# Reading the interface of a minibinder for a CENP-V/GFA domain protein

The starting design is a 78-residue minibinder that rests its second and third helices against a CENP-V/GFA domain-containing protein from Pleosporales. All structures and binding effects described here are computed predictions rather than measurements.

Target sequence, possibly one domain of the protein: MTEGRCNCGGIKVSIPALPEKSIICYCSNCRRAGSSMGSIIYSPDKSEVTINDPDGNLKSYKDSDTKSGNTITRQFCSNCGCPIVSLVGSKLFLKGGLFEQIPIPGHKSFAEEEPSWMSILEPDDKKI

Starting binder: GLVARARRMARKARGGSNEEKFRVADQLLEISHGLMRQIEELKQTAPGDPAADAEIARLEEQLRQVRETITKLEILLL

A model of the two together, with the target as the first chain:
Amino acid sequence: MTEGRCNCGGIKVSIPALPEKSIICYCSNCRRAGSSMGSIIYSPDKSEVTINDPDGNLKSYKDSDTKSGNTITRQFCSNCGCPIVSLVGSKLFLKGGLFEQIPIPGHKSFAEEEPSWMSILEPDDKKI
Amino acid sequence: GLVARARRMARKARGGSNEEKFRVADQLLEISHGLMRQIEELKQTAPGDPAADAEIARLEEQLRQVRETITKLEILLL
Repeated sequence: MTEGRCNCGGIKVSIPALPEKSIICYCSNCRRAGSSMGSIIYSPDKSEVTINDPDGNLKSYKDSDTKSGNTITRQFCSNCGCPIVSLVGSKLFLKGGLFEQIPIPGHKSFAEEEPSWMSILEPDDKKI
Repeated sequence: GLVARARRMARKARGGSNEEKFRVADQLLEISHGLMRQIEELKQTAPGDPAADAEIARLEEQLRQVRETITKLEILLL
């Protein structure tokens, strides 16, 4: 089991294990949601995700203005503002920044929107 | 093989509607659940058996590849 949390700790999320590779999404909705160049996300089996929210801080925003045309429900902590998950139909996308370790991105969404001043470096495979 | 079938399903869905992508992703998820059940059954019924351990490793690699295939399809829905 691996656990992540929002900044205030009021919401904790558990999954069986971190994925080998994360997803990085560069779309403008992801940039605004995290105030960053994009969002690191995981796509776990929704049935294996546990969200523990004893104080009822998890709130939703229904985002209908998306590039895919799908309505995305963005859930966040109302106490500290941290994005937690995005729900699209029956699928759940988990914000990777909630976890202490972040696997290297192996999948890019909206890659054409990647900032021209950055790149993802391959890990050095000559470890001794 | 199972992974090749999963990849063909995902490739075909890639050109389809959002509804088709959701439907195929659900079908691939069912395939992944079948693999998970087979792995669990071997762990429970044949603990420590080298032949079972080898089959578990094979099934776990198939599961990894099916999950990656699901991910590649699901990111198109974002």

On binder helix 2, Asn18 hydrogen-bonds to target Ser68 and Asn70, while Phe22 lies against target Asn70, Val88, Gly89 and Lys91. Binder Asp26 forms a salt bridge with target Lys91, and binder Leu29 and His33 meet target Asp45. Helix 3 runs past target Lys21, Ile23, Lys91, Phe93 and His107, and the binder's last two residues make backbone hydrogen bonds to target Ser68.

Each mutant is built from, and compared with, the best design so far, called the template. Swaps always refer to the binder.

## 1. p.Glu68Asp and p.Ile75Asn

Is binding to the target worse or better with p.Glu68Asp and p.Ile75Asn?

Prediction: Much worse. On the template's helix 3, Glu68 pairs with target Lys21 and touches target His107, while Ile75 rests on target Ile23. The mutant cannot be placed reliably on the target. Putting a polar amide at a hydrophobic contact may be costly, but the two swaps are not separated here.

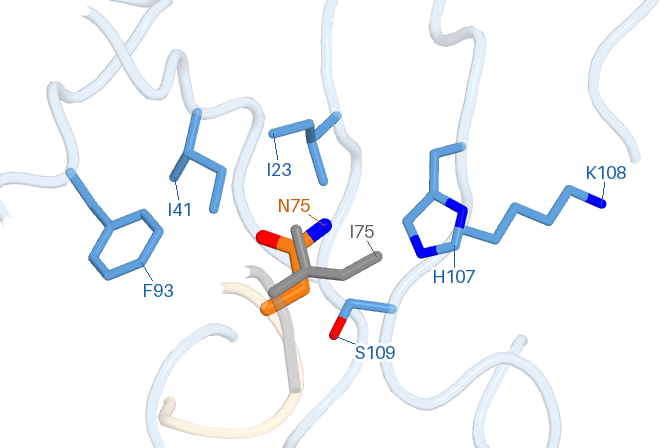
The p.Ile75Asn swap, with the old side chain gray, the new one orange, and target residues including Ile23, Phe93 and Ser109 blue. These views use one predicted model apiece and draw its polar contacts as dashes; some don't hold up in repeat predictions, and the text doesn't count them.

## 2. p.Glu68Asp

Is binding lost with p.Glu68Asp alone?

Prediction: No, it is roughly preserved, and the template stays. The shorter acid gives up the salt bridge to target Lys21 but hydrogen-bonds to target His107, and binder Ile75 gains contact with target Ser109. This points to p.Ile75Asn as the main problem in mutant 1.

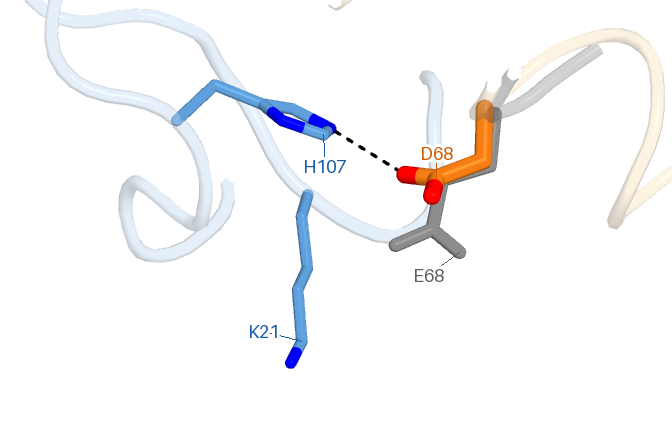
The p.Glu68Asp swap beside target Lys21 and His107.

## 3. p.Ala25Ser and p.Lys72Ile

Rate p.Ala25Ser with p.Lys72Ile: helps, hurts, or neutral?

Prediction: Helps, and both swaps enter the template. On helix 2, binder Ala25 only grazes target Lys91, whereas serine's hydroxyl hydrogen-bonds to it. On helix 3, isoleucine lies against target His107 as lysine did, but without the charge. Either swap, or both, could supply the gain.

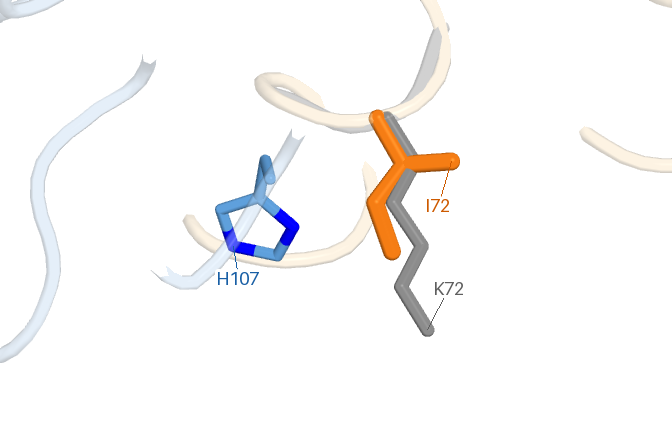
The p.Lys72Ile swap beside target His107.

## 4. p.Ile72Met and p.Leu78Gln

What is the binding outcome of p.Ile72Met with p.Leu78Gln?

Prediction: Impaired binding, so neither is kept. Methionine still touches target His107. At the binder's tip, glutamine retains leucine's backbone bond to target Ser68 and its contact with target Phe93, though a polar group may suit that ring less well. Target Ser43 also switches its hydrogen bond from binder Thr71 to binder Glu74.

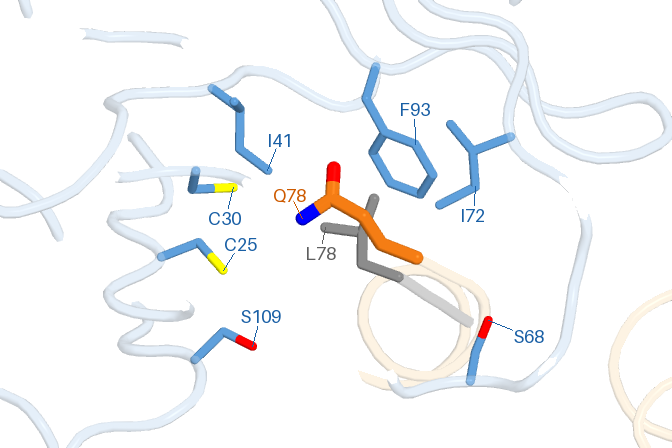
The p.Leu78Gln swap among target residues including Cys25, Ile41, Ser68 and Phe93.

## 5. p.Leu78Gln

Is binding worse or better with p.Leu78Gln by itself?

Prediction: Much worse. Binder Leu78 sits against target Phe93, and with glutamine no dependable bound arrangement emerges. The site probably needs a hydrophobic side chain. The contacts do not explain why the same swap costs less alongside p.Ile72Met.

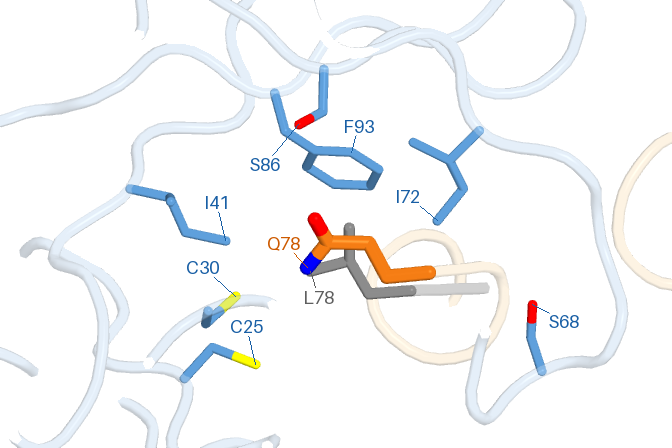
The p.Leu78Gln swap with target Ile41, Ser68, Ser86 and Phe93 among its neighbours.

## 6. p.Arg67Asn

Is binding lost with p.Arg67Asn?

Prediction: Yes, binding declines. Binder Arg67, on helix 3, forms a salt bridge with target Glu48, while asparagine finds no lasting partner. Removing a positive charge near this acid is a plausible cause.

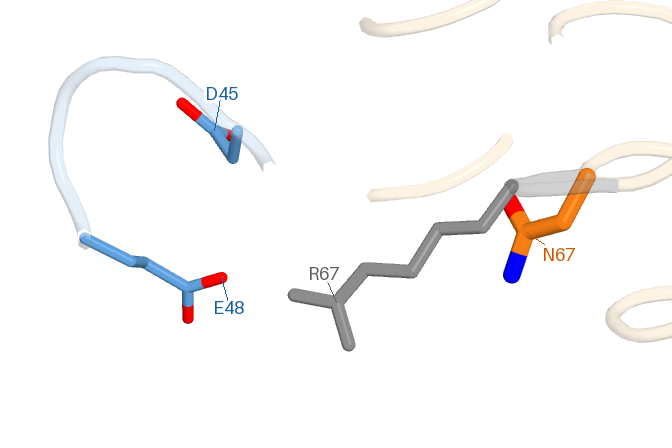
The p.Arg67Asn swap near target Asp45 and Glu48.

## 7. p.Glu68Asp

On the current template, does p.Glu68Asp help, hurt, or stay neutral?

Prediction: Neutral, so glutamate stays. Binder Glu68 now simply leans on target His107, and aspartate replaces that contact with a hydrogen bond. Either acid appears acceptable in both backgrounds.

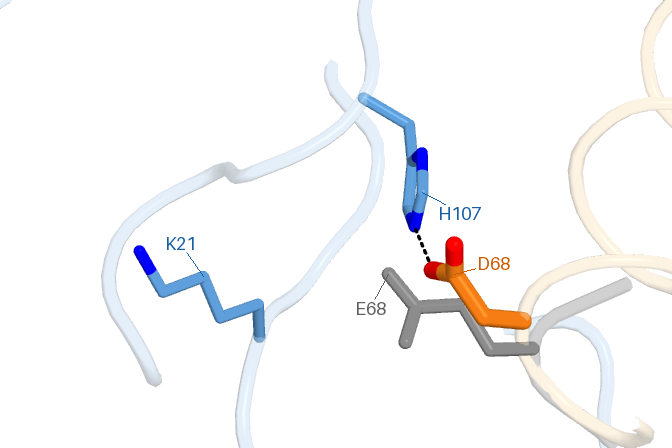
The p.Glu68Asp swap with target Lys21 and His107.

## 8. p.Gly15Pro

How would you characterise binding with p.Gly15Pro?

Prediction: Essentially unchanged, and the swap is not kept. Proline restricts the backbone far more than glycine does, but neither residue at this helix 1 position makes a persistent contact with the target, which may explain the tolerance.

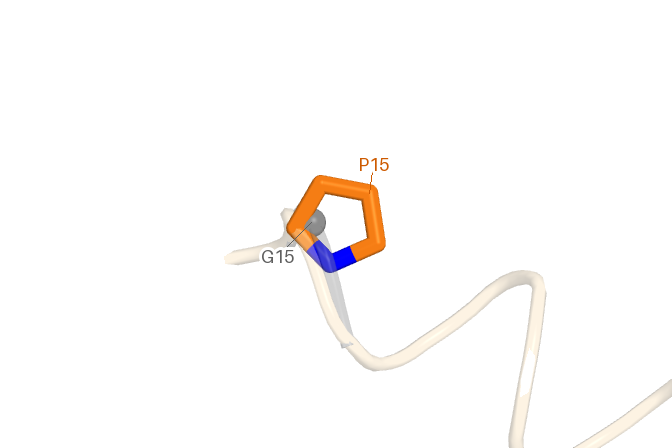
The p.Gly15Pro swap, with no target residue near enough to draw.

## 9. p.Ile75Trp

Is binding to the target worse or better with p.Ile75Trp?

Prediction: Much worse. Tryptophan keeps the contact with target Ile23 and reaches target Ser109, and binder Leu78 now touches target Ile72. However, binder Thr71 leaves target His107 and, while resting against target Ser43, yields that hydrogen bond to binder Glu74. The bulky ring probably disturbs the seating of helix 3 despite the added contacts.

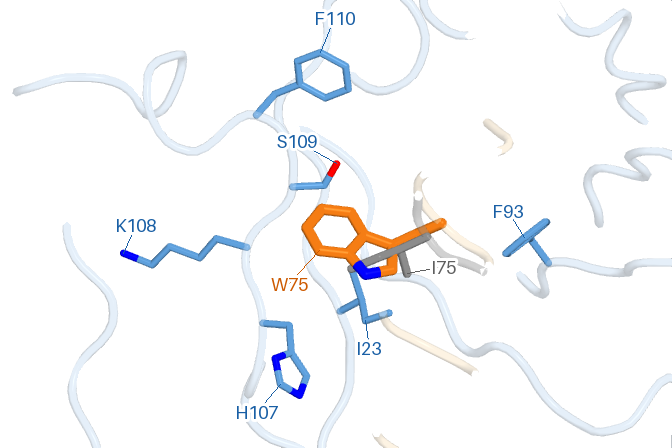
The p.Ile75Trp swap among target residues including Ile23, His107, Ser109 and Phe110.

## 10. p.Glu68Gln and p.Ile75Tyr

Is binding lost with p.Glu68Gln and p.Ile75Tyr?

Prediction: Yes, it weakens. Tyrosine touches target Ile23, His107 and Ser109 and hydrogen-bonds to the histidine, and binder Leu78 again reaches target Ile72. Meanwhile, binder positions 68, 71 and 72 all lose their packing against target His107. A large ring again seems to displace its neighbours, although p.Glu68Gln may share the blame.

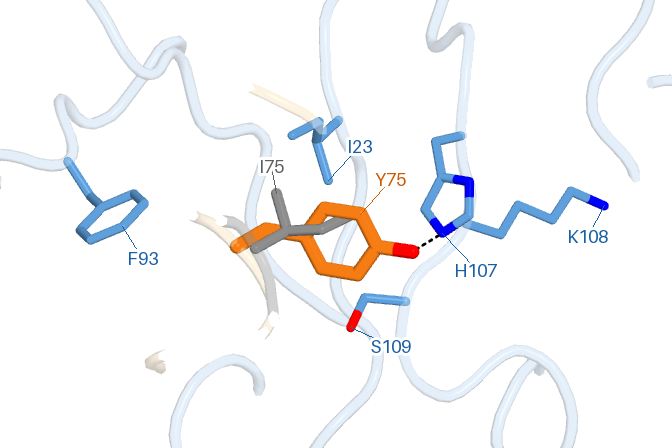
The p.Ile75Tyr swap near target Ile23, Phe93, His107, Lys108 and Ser109.

## 11. p.Ser25Asn and p.Arg64Glu

Rate p.Ser25Asn with p.Arg64Glu: helps, hurts, or neutral?

Prediction: Hurts. On helix 3, binder Arg64 pairs with target Glu20, and glutamate instead brings two negative charges together. Asparagine drops serine's bond to target Lys91, which also loses binder Phe22 and Asp26. New contacts, including binder Leu78 with target Cys25, apparently do not compensate. Either swap could be responsible.

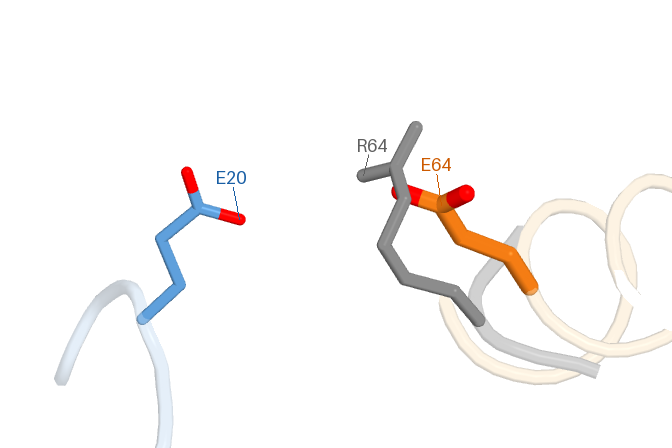
The p.Arg64Glu swap beside target Glu20.

## 12. p.Thr71Asp

What is the binding outcome of p.Thr71Asp?

Prediction: Impaired binding. Binder Thr71, on helix 3, fits against target Ile23 and His107 and hydrogen-bonds to target Ser43. Aspartate keeps only the first of these, and the serine turns to binder Glu74. Threonine's methyl and hydroxyl probably match this partly hydrophobic patch better than a charged group does.

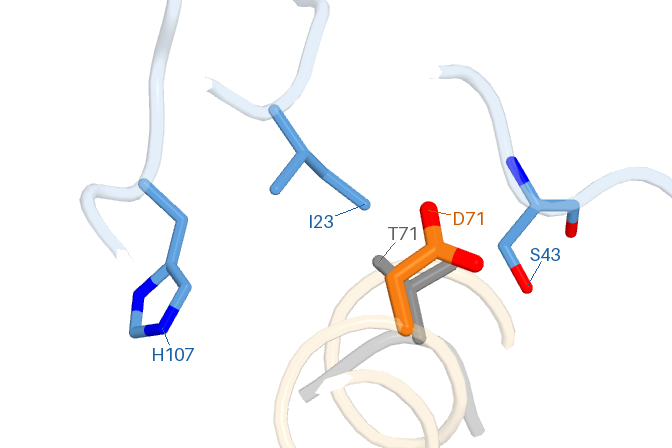
The p.Thr71Asp swap among target Ile23, Ser43 and His107.

## 13. p.Arg67Lys and p.Leu78Ile

Is binding worse or better with p.Arg67Lys and p.Leu78Ile?

Prediction: Neither; it is about the same, and the template stays. Isoleucine preserves leucine's contacts with target Ser68 and Phe93. Lysine lacks arginine's steady bridge to target Glu48, so that bridge seems dispensable here. A nearby positive charge may suffice, or the two swaps may offset each other.

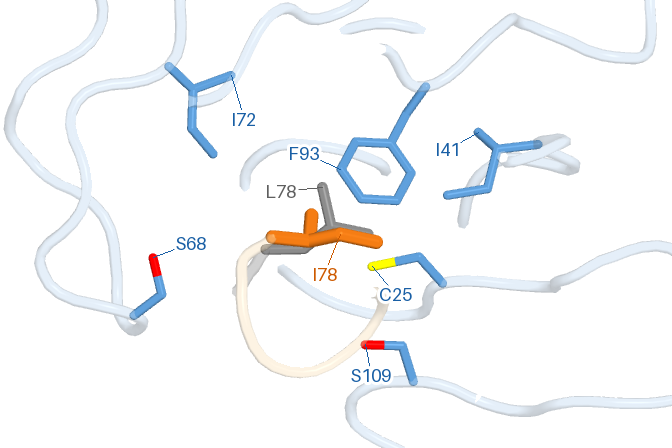
The p.Leu78Ile swap among target residues including Cys25, Ser68, Ile72 and Phe93.

## 14. p.Asp26His

Is binding lost with p.Asp26His?

Prediction: Yes, binding declines. Histidine on helix 2 forms no stable contact in place of aspartate's salt bridge to target Lys91. Binder Phe22 also parts from that lysine, and binder Thr71 loses its bond to target Ser43. The acid may help hold the lysine where other residues can reach it.

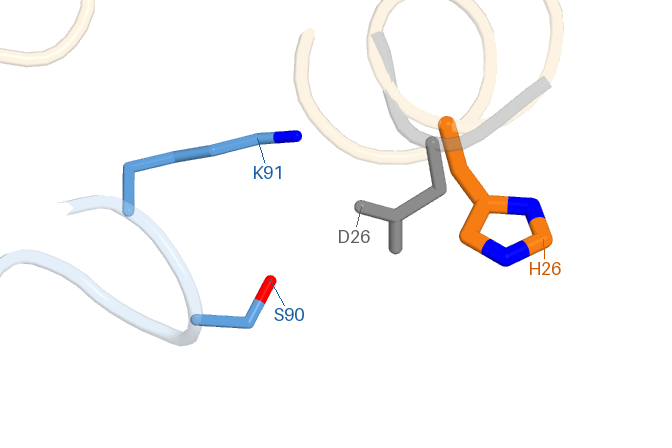
The p.Asp26His swap beside target Ser90 and Lys91.

## 15. p.Arg67Tyr

Rate p.Arg67Tyr: helps, hurts, or neutral?

Prediction: Hurts. Tyrosine loses the bridge to target Glu48 and gains nothing steady in return. Both uncharged replacements at binder position 67 fare worse, whereas the lysine-bearing mutant holds level, suggesting that charge matters more than the particular bridge.

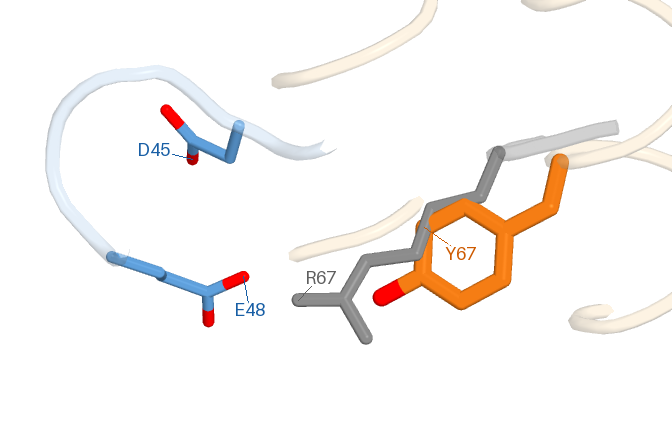
The p.Arg67Tyr swap near target Asp45 and Glu48.

## 16. p.Glu74Asn

How would you characterise binding with p.Glu74Asn?

Prediction: Greatly improved, and this mutant becomes the template. On helix 3, asparagine gives up glutamate's salt bridge to target Lys91, stays against target Lys91 and Phe93, and takes over the bond to target Ser43 from binder Thr71.

Glutamate also bonds to that serine in several poorer mutants, so the bond alone does not explain the gain. A shorter, neutral side chain may be easier to bury beside the aromatic ring, especially as binder Asp26 already offers the lysine a countercharge.

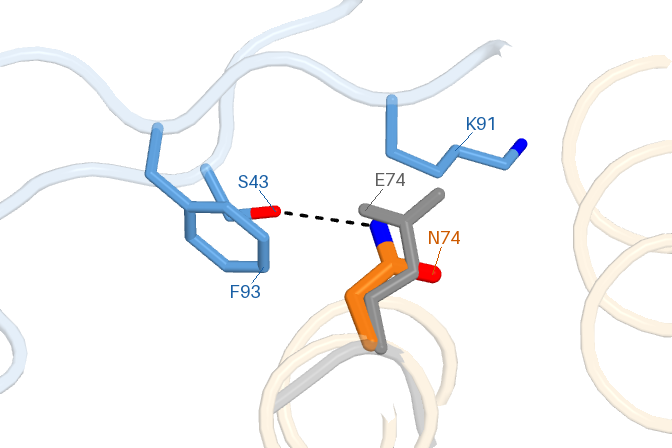
The p.Glu74Asn swap among target Ser43, Lys91 and Phe93.

## 17. p.Ser25Gly

Is binding to the target worse or better with p.Ser25Gly?

Prediction: Worse, so serine stays. Glycine only brushes target Lys91, and the hydrogen bond disappears. This supports a role for the hydroxyl, although glycine's flexibility may also loosen helix 2.

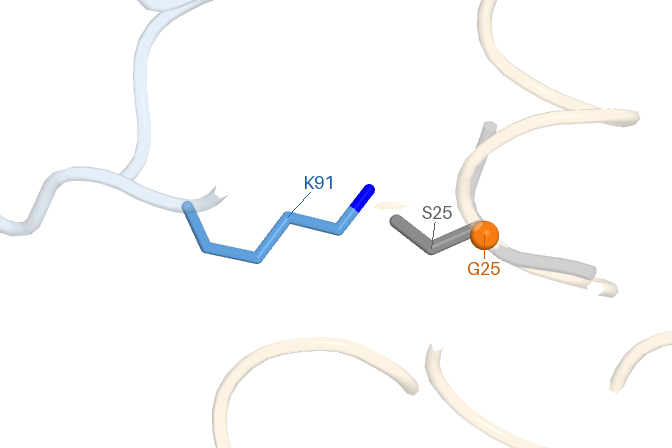
The p.Ser25Gly swap beside target Lys91.

## The resulting design

The best design is mutant 16, which carries p.Ala25Ser, p.Lys72Ile and p.Glu74Asn. It is predicted to bind far better than the starting design, and its interface is modelled with confidence.

Final binder: GLVARARRMARKARGGSNEEKFRVSDQLLEISHGLMRQIEELKQTAPGDPAADAEIARLEEQLRQVRETITILNILLL

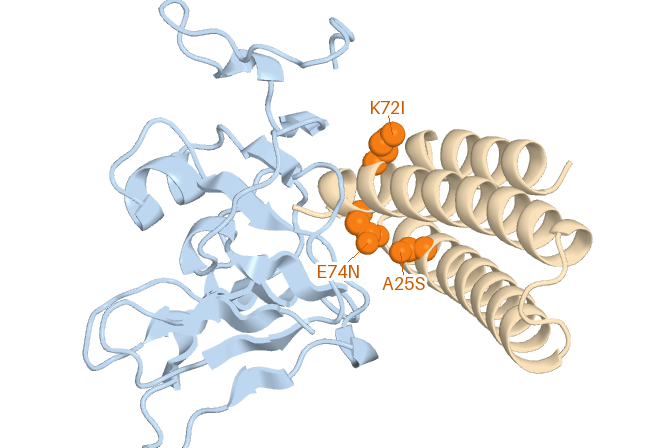
The whole final complex, with the target pale blue, the binder pale orange, and side chains that differ from the start as orange spheres.

## What this target wants from a binder

Around target Lys91, the predictions favor a small hydroxyl side chain at binder position 25, an acid at 26 and a short neutral amide at 74, the swap with the largest computed gain. Binder Asn18, Phe22, Leu29, His33 and Leu77 also line the interface, but their preferences are untested.

Along target Ile23 and His107, they favor binder Thr71 and moderately sized hydrophobic residues at 72 and 75, though the benefit of binder Ile72 is never isolated. Binder position 78 appears to suit leucine or isoleucine against target Phe93, and position 68 accepts either acid. Positive charge is favored at binder position 67, near target Glu48, and less certainly at 64, near target Glu20.

On the binder, the predictions argue against large rings or asparagine at 75, glutamine at 78, aspartate at 71, uncharged residues at 67, and removing the hydroxyl at 25 or the acid at 26.